Reading a minibinder interface on a DUF6968 protein

The target is a DUF6968 domain-containing protein from an unclassified Mesorhizobium, possibly one domain of it: MAETFIERHFELGSTDEVTARFFRPVKRELDFCCDYEIAWPDKTRRFHAYGIDEVQALTLALRMAHANLLSSPEAKRGEIRWLGSSDLGLPVDSLPNPPSV

The starting design is a 75-residue minibinder: MIEEIKEFIKAVKKLEIKSDKSKQLLNAFKKQAKEFDNFLKDYEEEDDKEVSYDKVSYSYFETFKNFYELIKKNN

In silico complex, binder last:
């Protein structure tokens, strides 16, 4: 099990929480892998981000975790908050969504 | 969008790789593409159809585009 490196705890509704956990990027044979987890009250999902170095892998993991959280029904209902805000304070992708056509 | 991402992945995998650094980048790209396949399987099996995968798909697409630019730059 890789060692947890960084976590953030989010409010989930009034009584629960969801946690994003990021593990120290580890060197593989040809690349780096930064695992992360999103721990919901009833399940934990583990994901992998890959890069050519530790920074690329970590940066991708942070962006991907943000996208995963925002894609959830809980986020769409406004139930996930950080410090009372729906701004989760995680990195966004470098480009915004395209404008509507 | 998912079909556009799949087409992009196929195109990148067909590139002629001329340098060791671009080969390493392509290997990382392929592992990330496998993670995208796992995401797609989870989406098909998701019980709650209110889940929007547009943001995750967009994030994957941006990631694959970034890999492509690095592969080209170093090739």
């Amino acid at each position: 099990m890789a060692e947890t490196f960084i976590e953030r705890h989010f409010e989930l509704g009034s009584t629960d929480e969801v946690t994003a956990r990021f593990f120290r990027p580890v060197k593989r044979e040809l690349d780096f892998c930064c695992d992360y987890e999103i721990a919901w009250p009833d399940k934990t999902r583990r994901f992998h981000a890959y890069g050519i170095d530790e920074v690329q892998a970590l940066t991708l993991a942070l962006r991907m975790a943000h996208a995963n959280l925002l894609s959830s029904p809980e986020a769409k209902r406004g139930e996930i908050r950080w410090l009372g805000s729906s701004d989760l304070g995680l990195p966004v992708d470098s480009l915004p969504n395209p404008p509507s056509v | 969008m998912i079909e556009e991402i799949k087409e992009f992945i196929k195109a990148v995998k067909k590139l002629e790789i001329k340098s060791d650094k671009s080969k390493q980048l392509l290997n990382a790209f392929k592992k990330q593409a496998k993670e995208f396949d796992n995401f797609l399987k989870d989406y098909e099996e998701e019980d709650d159809k209110e889940v929007s995968y547009d943001k995750v798909s967009y994030s994957y697409f941006e990631t694959f585009k970034n890999f492509y630019e690095l592969i080209k730059k170093n090739n």

The site spans a target helix (Q56 to L70), strand residues (R45 to G51) and nearby loops (L30, D31, I52, D93). The binder's second helix lies against the strand and the L30 and I52 loops, while its third follows the target helix. Nothing here has been assayed: structures and effects on binding alike are a model's predictions.

Mutations are always in the binder, and each mutant is compared with the baseline, the best design so far.

1. Q: Is predicted binding gained or reduced with K21→L + E35→K + S59→G? A: Greatly reduced. In the baseline, K21 grazes target I52, E35 rests on target H48, and S59 hydrogen-bonds to target D93. The mutant cannot be placed reliably. Reversing a charge and putting flexible glycine in a helix are both plausible causes.

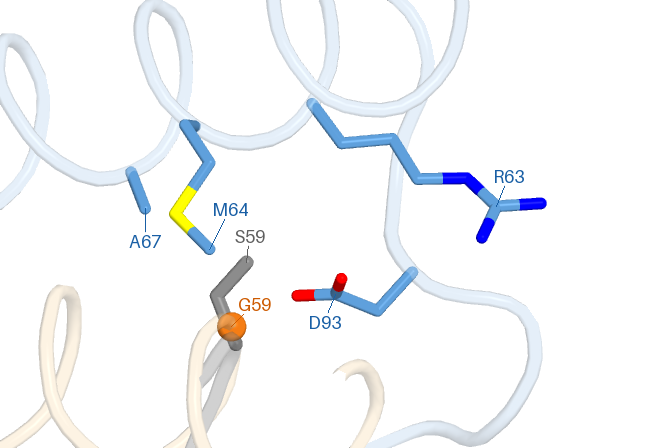
S59→G near target R63, M64, A67 and D93, overlaid on the baseline pose, with the old side chain gray, the new one orange and target residues blue. These views use one predicted model apiece and draw its polar contacts as dashes; the text follows the consensus of the predictions, so the two can differ.

2. Q: How is E50→Y + Y58→I expected to change binding? A: It erodes binding. Binder E50 only brushes target K76, while Y58 lies against target D93, L95 and P96. Isoleucine may cover that loop less well than a ring, but without a dependable pose this is conjecture.

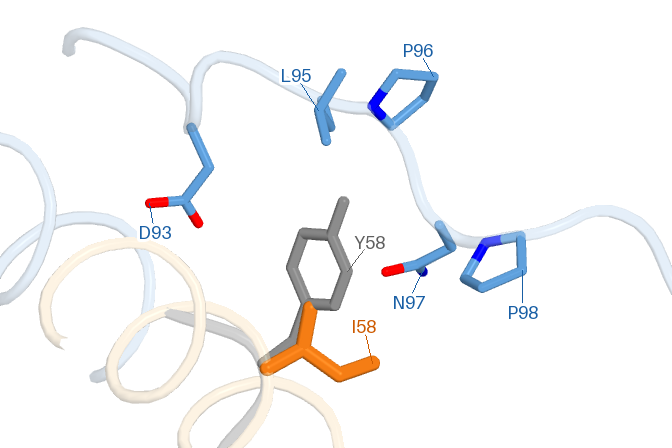
Y58→I overlaid on the baseline pose, near target D93, L95 and P96.

3. Q: Rate Q32→F + D42→E + L70→P: is it predicted to help, hurt or be neutral? A: It hurts badly. Baseline Q32 hydrogen-bonds to the backbone of target Y50, D42 pairs with target R45, and binder L70 skims target Q56. No convincing complex emerges. Phenylalanine cannot make glutamine's bond, and proline may disrupt the third helix.

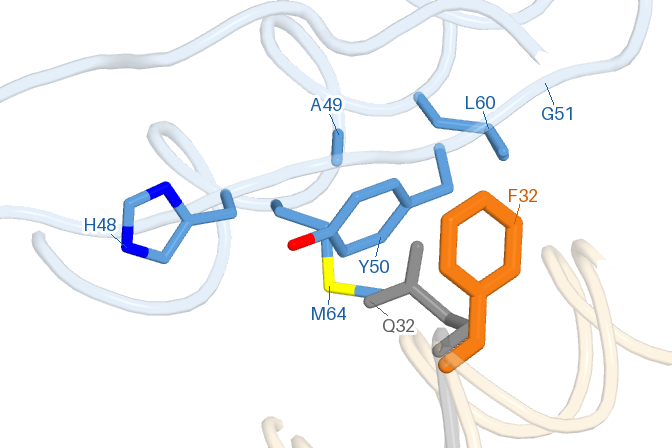
Q32→F overlaid on the baseline pose, near target H48, Y50 and L60.

4. Q: What consequence does Q24→R + V51→A have for modelled binding? A: Binding becomes much stronger, and this mutant becomes the baseline. Q24 hardly reaches target L30 and I52, whereas R24 settles against I52, plausibly through its long aliphatic stem. Binder A51 gives up valine's contact with target P73, and binder N27 gains a hydrogen bond to target D31. Neither mutation is tested alone.

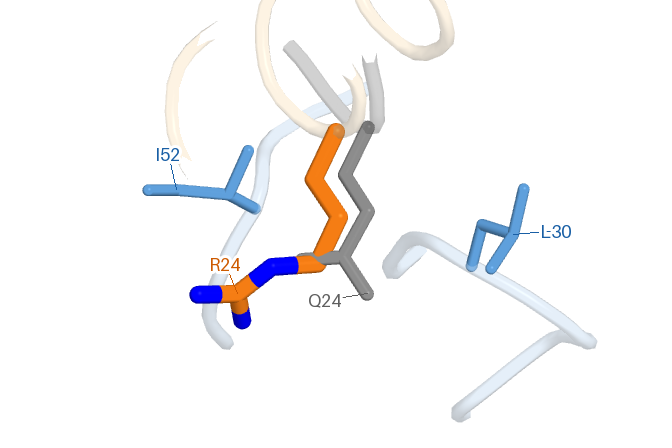
Q24→R beside target L30 and I52.

5. Q: Does predicted binding survive E4→I + E35→S + K65→L intact? A: No, it weakens sharply. Binder E4 has no lasting target contact and K65 only grazes target P99, but E35 both leans on target H48 and bonds to its backbone. The pose becomes uncertain. Serine's short reach is a likely suspect, though it is not isolated.

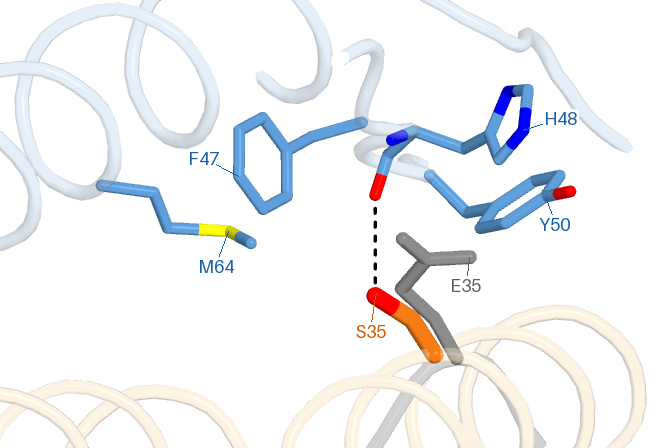
E35→S near target F47, H48 and Y50.

6. Q: Rank S59→F + T63→W against the baseline: which is predicted to bind more strongly? A: The baseline, by far. Binder F59 presses on target R63, A67 and L95, where serine makes only light contact. Binder W63 keeps threonine's contact with target L60 but loses M64, and binder V56 leaves target N68. Two large rings may prevent the helices from sitting close.

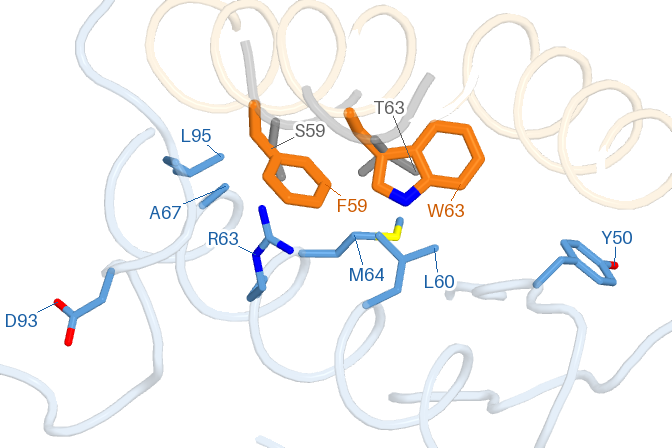
S59→F + T63→W near target L60, R63, M64, A67 and L95.

7. Q: Is computed binding gained or reduced with A51→V + K65→G? A: Neither; it is about unchanged, and the baseline stays. Binder V51 gains a backbone hydrogen bond with target K76 as S52 loses its bond there, while G65 still just skims target P99. Binder F61 and E62 pick up target P98 and L95, but E62 also nears the like-charged target D93. Since restoring valine costs little here, R24 probably explains more of mutant 4's gain.

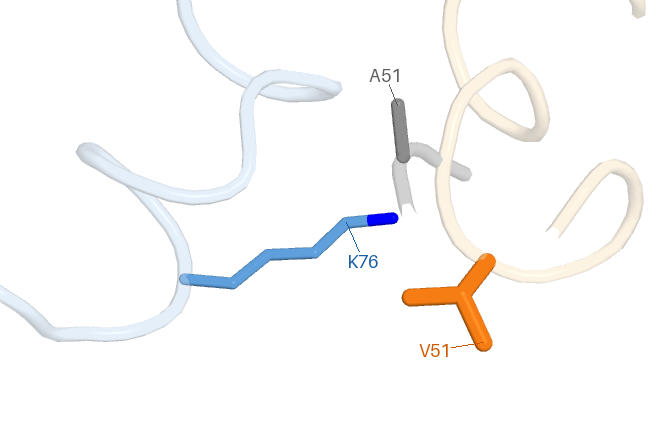
A51→V beside target K76, with the old binder overlaid on the new pose.

8. Q: Briefly, how does E4→Q + K31→A change predicted binding? A: It leaves binding essentially as is, and is not kept. Binder position 4 stays clear of the target. Binder A31 retains contact with target Y50 but loses lysine's salt bridge to target D31. That bridge seems dispensable, as ion pairs competing with water often are.

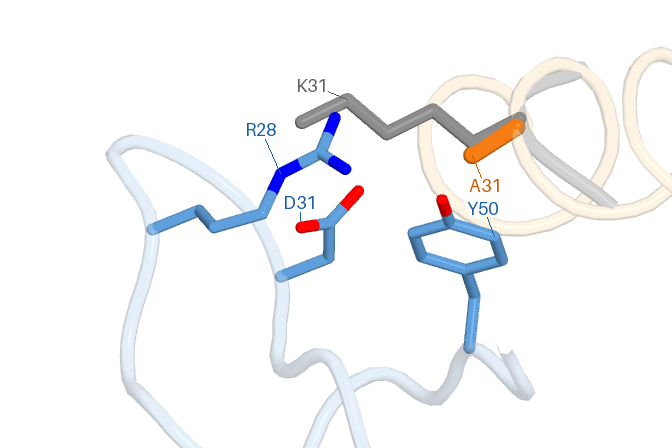
K31→A near target R28, D31 and Y50.

9. Q: Rate the predicted effect of K31→H + S59→V + F61→Y: helps, hurts or neutral? A: It helps, giving a new baseline. Binder H31 trades the salt bridge for a hydrogen bond to target D31 and stays against Y50. V59 packs against target R63 and M64, which serine only brushes, so a compact hydrophobic group may suit this spot. Y61, like F61, has no stable target contact. Binder A28 gains a backbone hydrogen bond with target D31, and K55 reaches target A67. Credit belongs to the set.

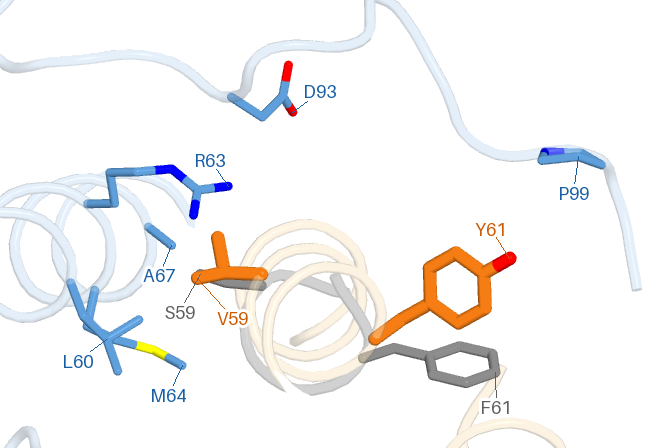
S59→V + F61→Y near target R63, M64, A67 and P99.

10. Q: What follows for modelled binding from M1→I + L25→S + K55→Y? A: Binding becomes weaker. Binder position 1 stays off the target, and Y55 keeps lysine's contacts with target A67 and L70 while adding P98. S25, however, largely loses leucine's hold on target I52. Losing that hydrophobic pairing may outweigh the added contact.

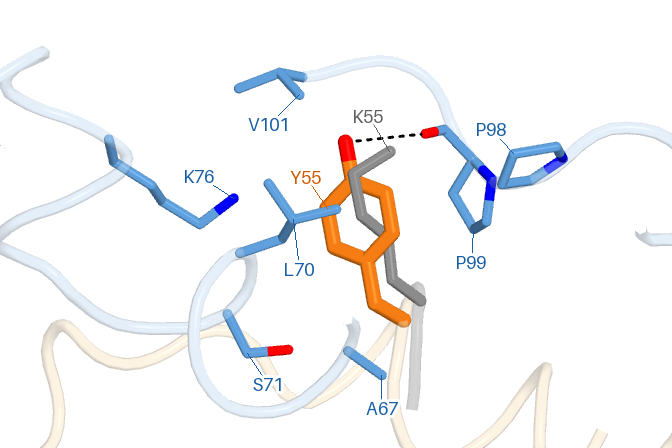
K55→Y near target A67, L70 and P98.

11. Q: Is binding expected to survive N27→S + V56→G + Y60→D intact? A: No, it weakens. Binder S27 preserves asparagine's contact with target L30 and its hydrogen bond to D31. Binder G56 lets go of target A67 and N68, and binder D60 abandons target M64. Stripping these nonpolar contacts from the target helix is the likelier cause.

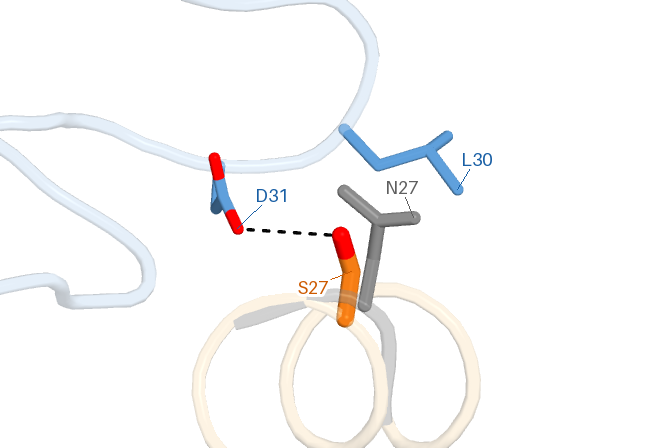
N27→S beside target L30 and D31.

12. Q: Which ranks higher in predicted binding, E35→D + Y58→G + V59→R or the baseline? A: The baseline, by a wide margin. The shorter D35 scarcely reaches target H48. Binder position 58 makes no steady contact before or after, though glycine may loosen its helix. R59 keeps target M64 but loses R63, perhaps through charge repulsion. The binder shifts, and its A28 loses the backbone bond with target D31.

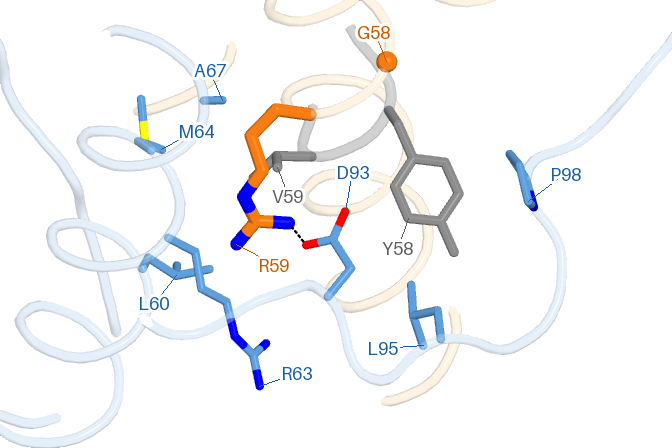
V59→R + Y58→G near target R63, M64, D93 and L95.

13. Q: Does the model show binding gained or reduced with M1→E + E35→R? A: Heavily reduced. No reliable pose remains. Binder M1 is off the interface while E35 lies on target H48, so suspicion falls on arginine. Shorter replacements fare badly too, suggesting that glutamate's length and charge may both matter.

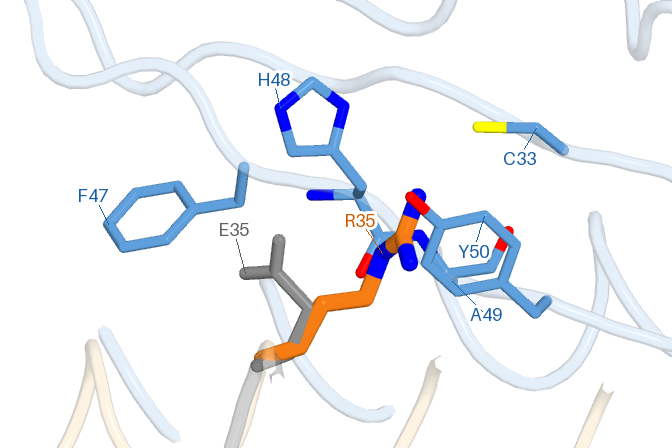
E35→R overlaid on the baseline pose, near target F47, H48 and Y50.

14. Q: In short, what is N27→Q + V56→E + E62→P predicted to do to binding? A: It erodes binding severely. Binder Q27 keeps target L30 but loses the bond to D31. As the pose shifts, binder E56 leaves target A67 and N68 for a salt bridge with R45. P62 exchanges a hydrogen bond to target S94 for contact with D93 and L95, and may kink its helix. A new ion pair does not ensure a better fit.

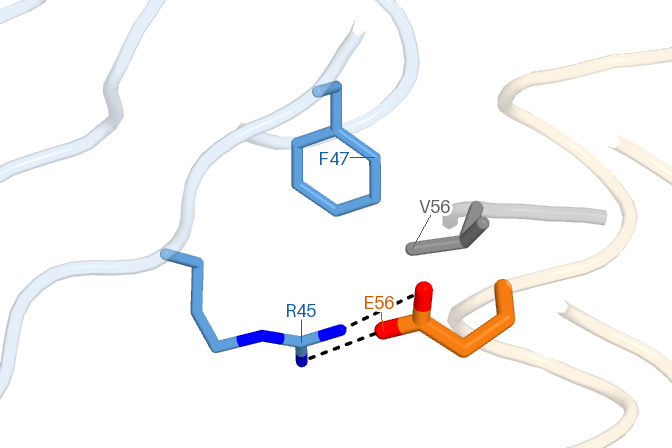
V56→E near target R45 and F47, with the old binder overlaid on the new pose.

15. Q: Rate H31→W + Q32→L for expected binding: helps, hurts or neutral? A: It hurts greatly. Baseline H31 hydrogen-bonds to target D31, and Q32 bonds to the backbone of target Y50 while touching target L60. The mutant has no trustworthy placement. Tryptophan may crowd the site, and leucine, like phenylalanine earlier, offers the strand no polar partner.

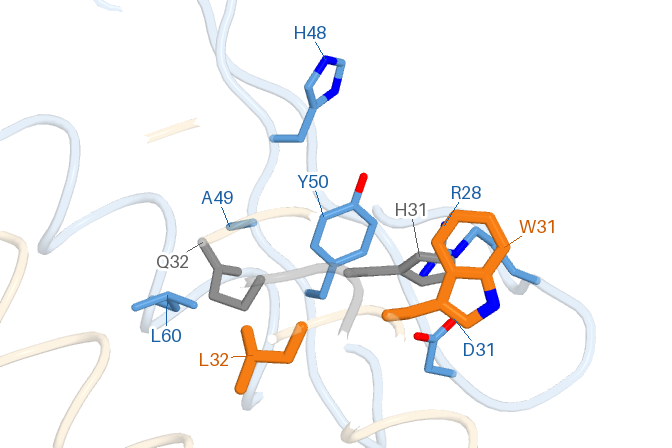
H31→W + Q32→L near target D31, H48, Y50 and L60.

16. Q: What consequence is predicted for binding with N27→S + T63→A? A: Binding becomes stronger, and the mutant takes over as baseline. Binder S27 keeps asparagine's interactions and also nestles against target D31, while binder A63 still touches target L60. Binder Q32 adds a bond to the backbone of target H48 and contact with Y50, and binder F67 reaches target G51. Smaller side chains may allow closer seating, though the two mutations cannot be separated.

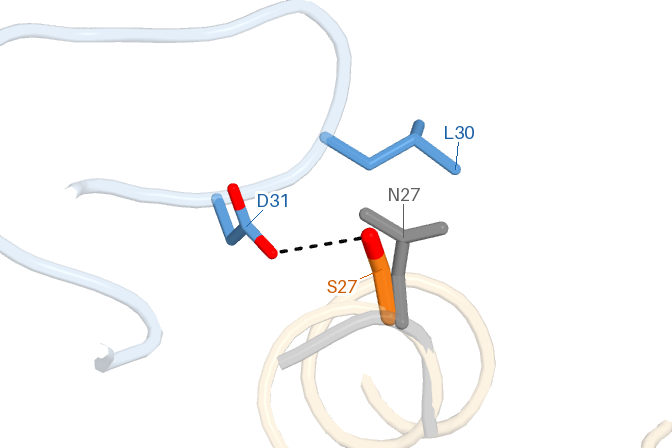
N27→S with target L30 and D31.

17. Q: Does modelled binding come through E35→G + F67→E intact? A: No, it weakens drastically. Binder G35 loses both the packing and the hydrogen bond at target H48, and Q32 loses its bond there too. Binder E67 merely grazes target Y50, whereas phenylalanine covers target G51 and Q56. A carboxylate is probably a poor substitute for a ring over exposed glycine.

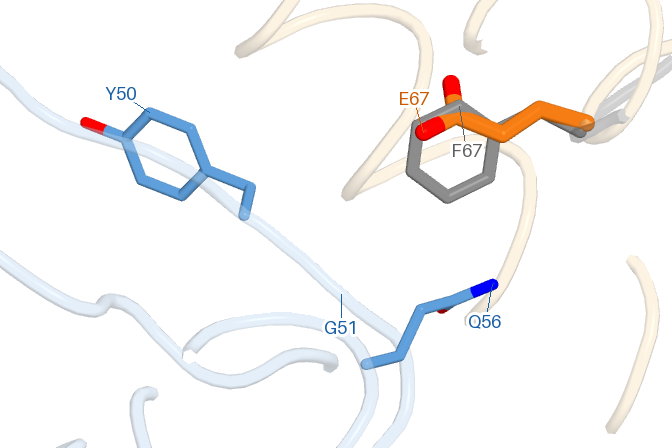
F67→E near target Y50, G51 and Q56.

18. Q: Rank K21→F + Y60→L against the baseline: which appears stronger in the model? A: The baseline. Binder F21 only skims target I52, as lysine does, and binder L60 still meets target M64. Binder Q32 loses its packing against target Y50. These contacts explain little, although tyrosine's ring may fit methionine better.

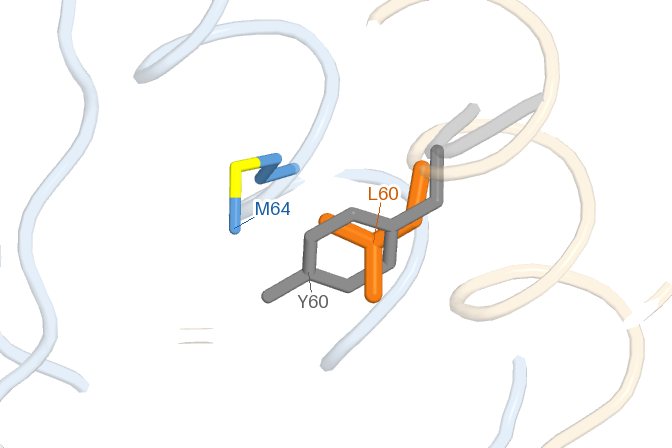
Y60→L beside target M64.

19. Q: Is expected binding gained or reduced with L25→P + D42→N + V59→M? A: Reduced. Binder P25 still touches target I52 but may distort its helix, and neutral N42 forfeits the salt bridge to target R45. M59 adds target D93 to valine's contacts, yet binder A28, Q32 and F67 lose packing against target D31, L60 and Q56, respectively. No single cause stands out.

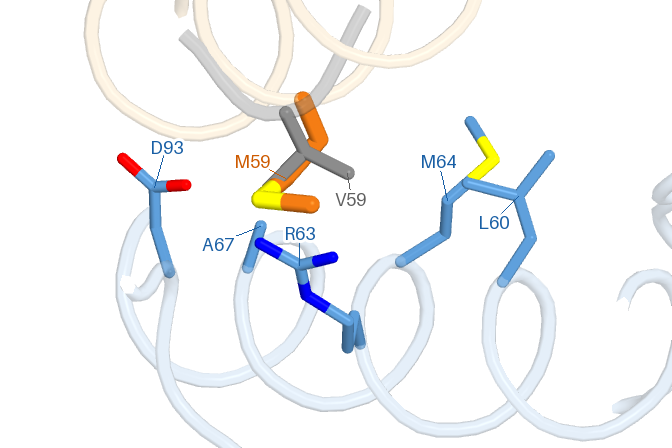
V59→M near target R63, M64 and D93.

The best design overall is mutant 16, carrying Q24→R + N27→S + K31→H + V51→A + S59→V + F61→Y + T63→A. It is predicted to bind far better than the start, with a confidently modelled interface: MIEEIKEFIKAVKKLEIKSDKSKRLLSAFKHQAKEFDNFLKDYEEEDDKEASYDKVSYVYYEAFKNFYELIKKNN

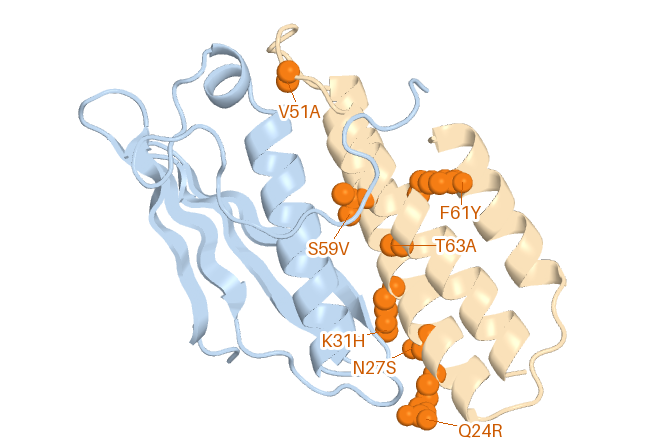
The final complex, with the target pale blue, the binder pale orange and side chains that differ from the start as orange spheres.

What does this target want? Every mutant combines mutations, so these preferences are inferences. Along the target strand, the predictions favor polar side chains that reach its backbone: binder Q32 for H48 and Y50, and E35 for H48. Every mutant altering either fares far worse. Binder D42 supplies an acid for target R45. At target D31 they favor modest hydrogen-bonding groups, binder S27 and H31, with no need for a salt bridge, while binder R24 and L25 cover target I52.

Along the target helix, the predictions favor closely fitted, largely nonpolar side chains: binder V56 against A67 and N68, V59 against R63 and M64, Y60 against M64, a small A63 against L60, and F67 over Q56 and neighboring G51. They disfavor bulk at binder positions 59 and 63, acids at 56, 60 and 67, proline within the helices, and glycine in place of a contacting side chain.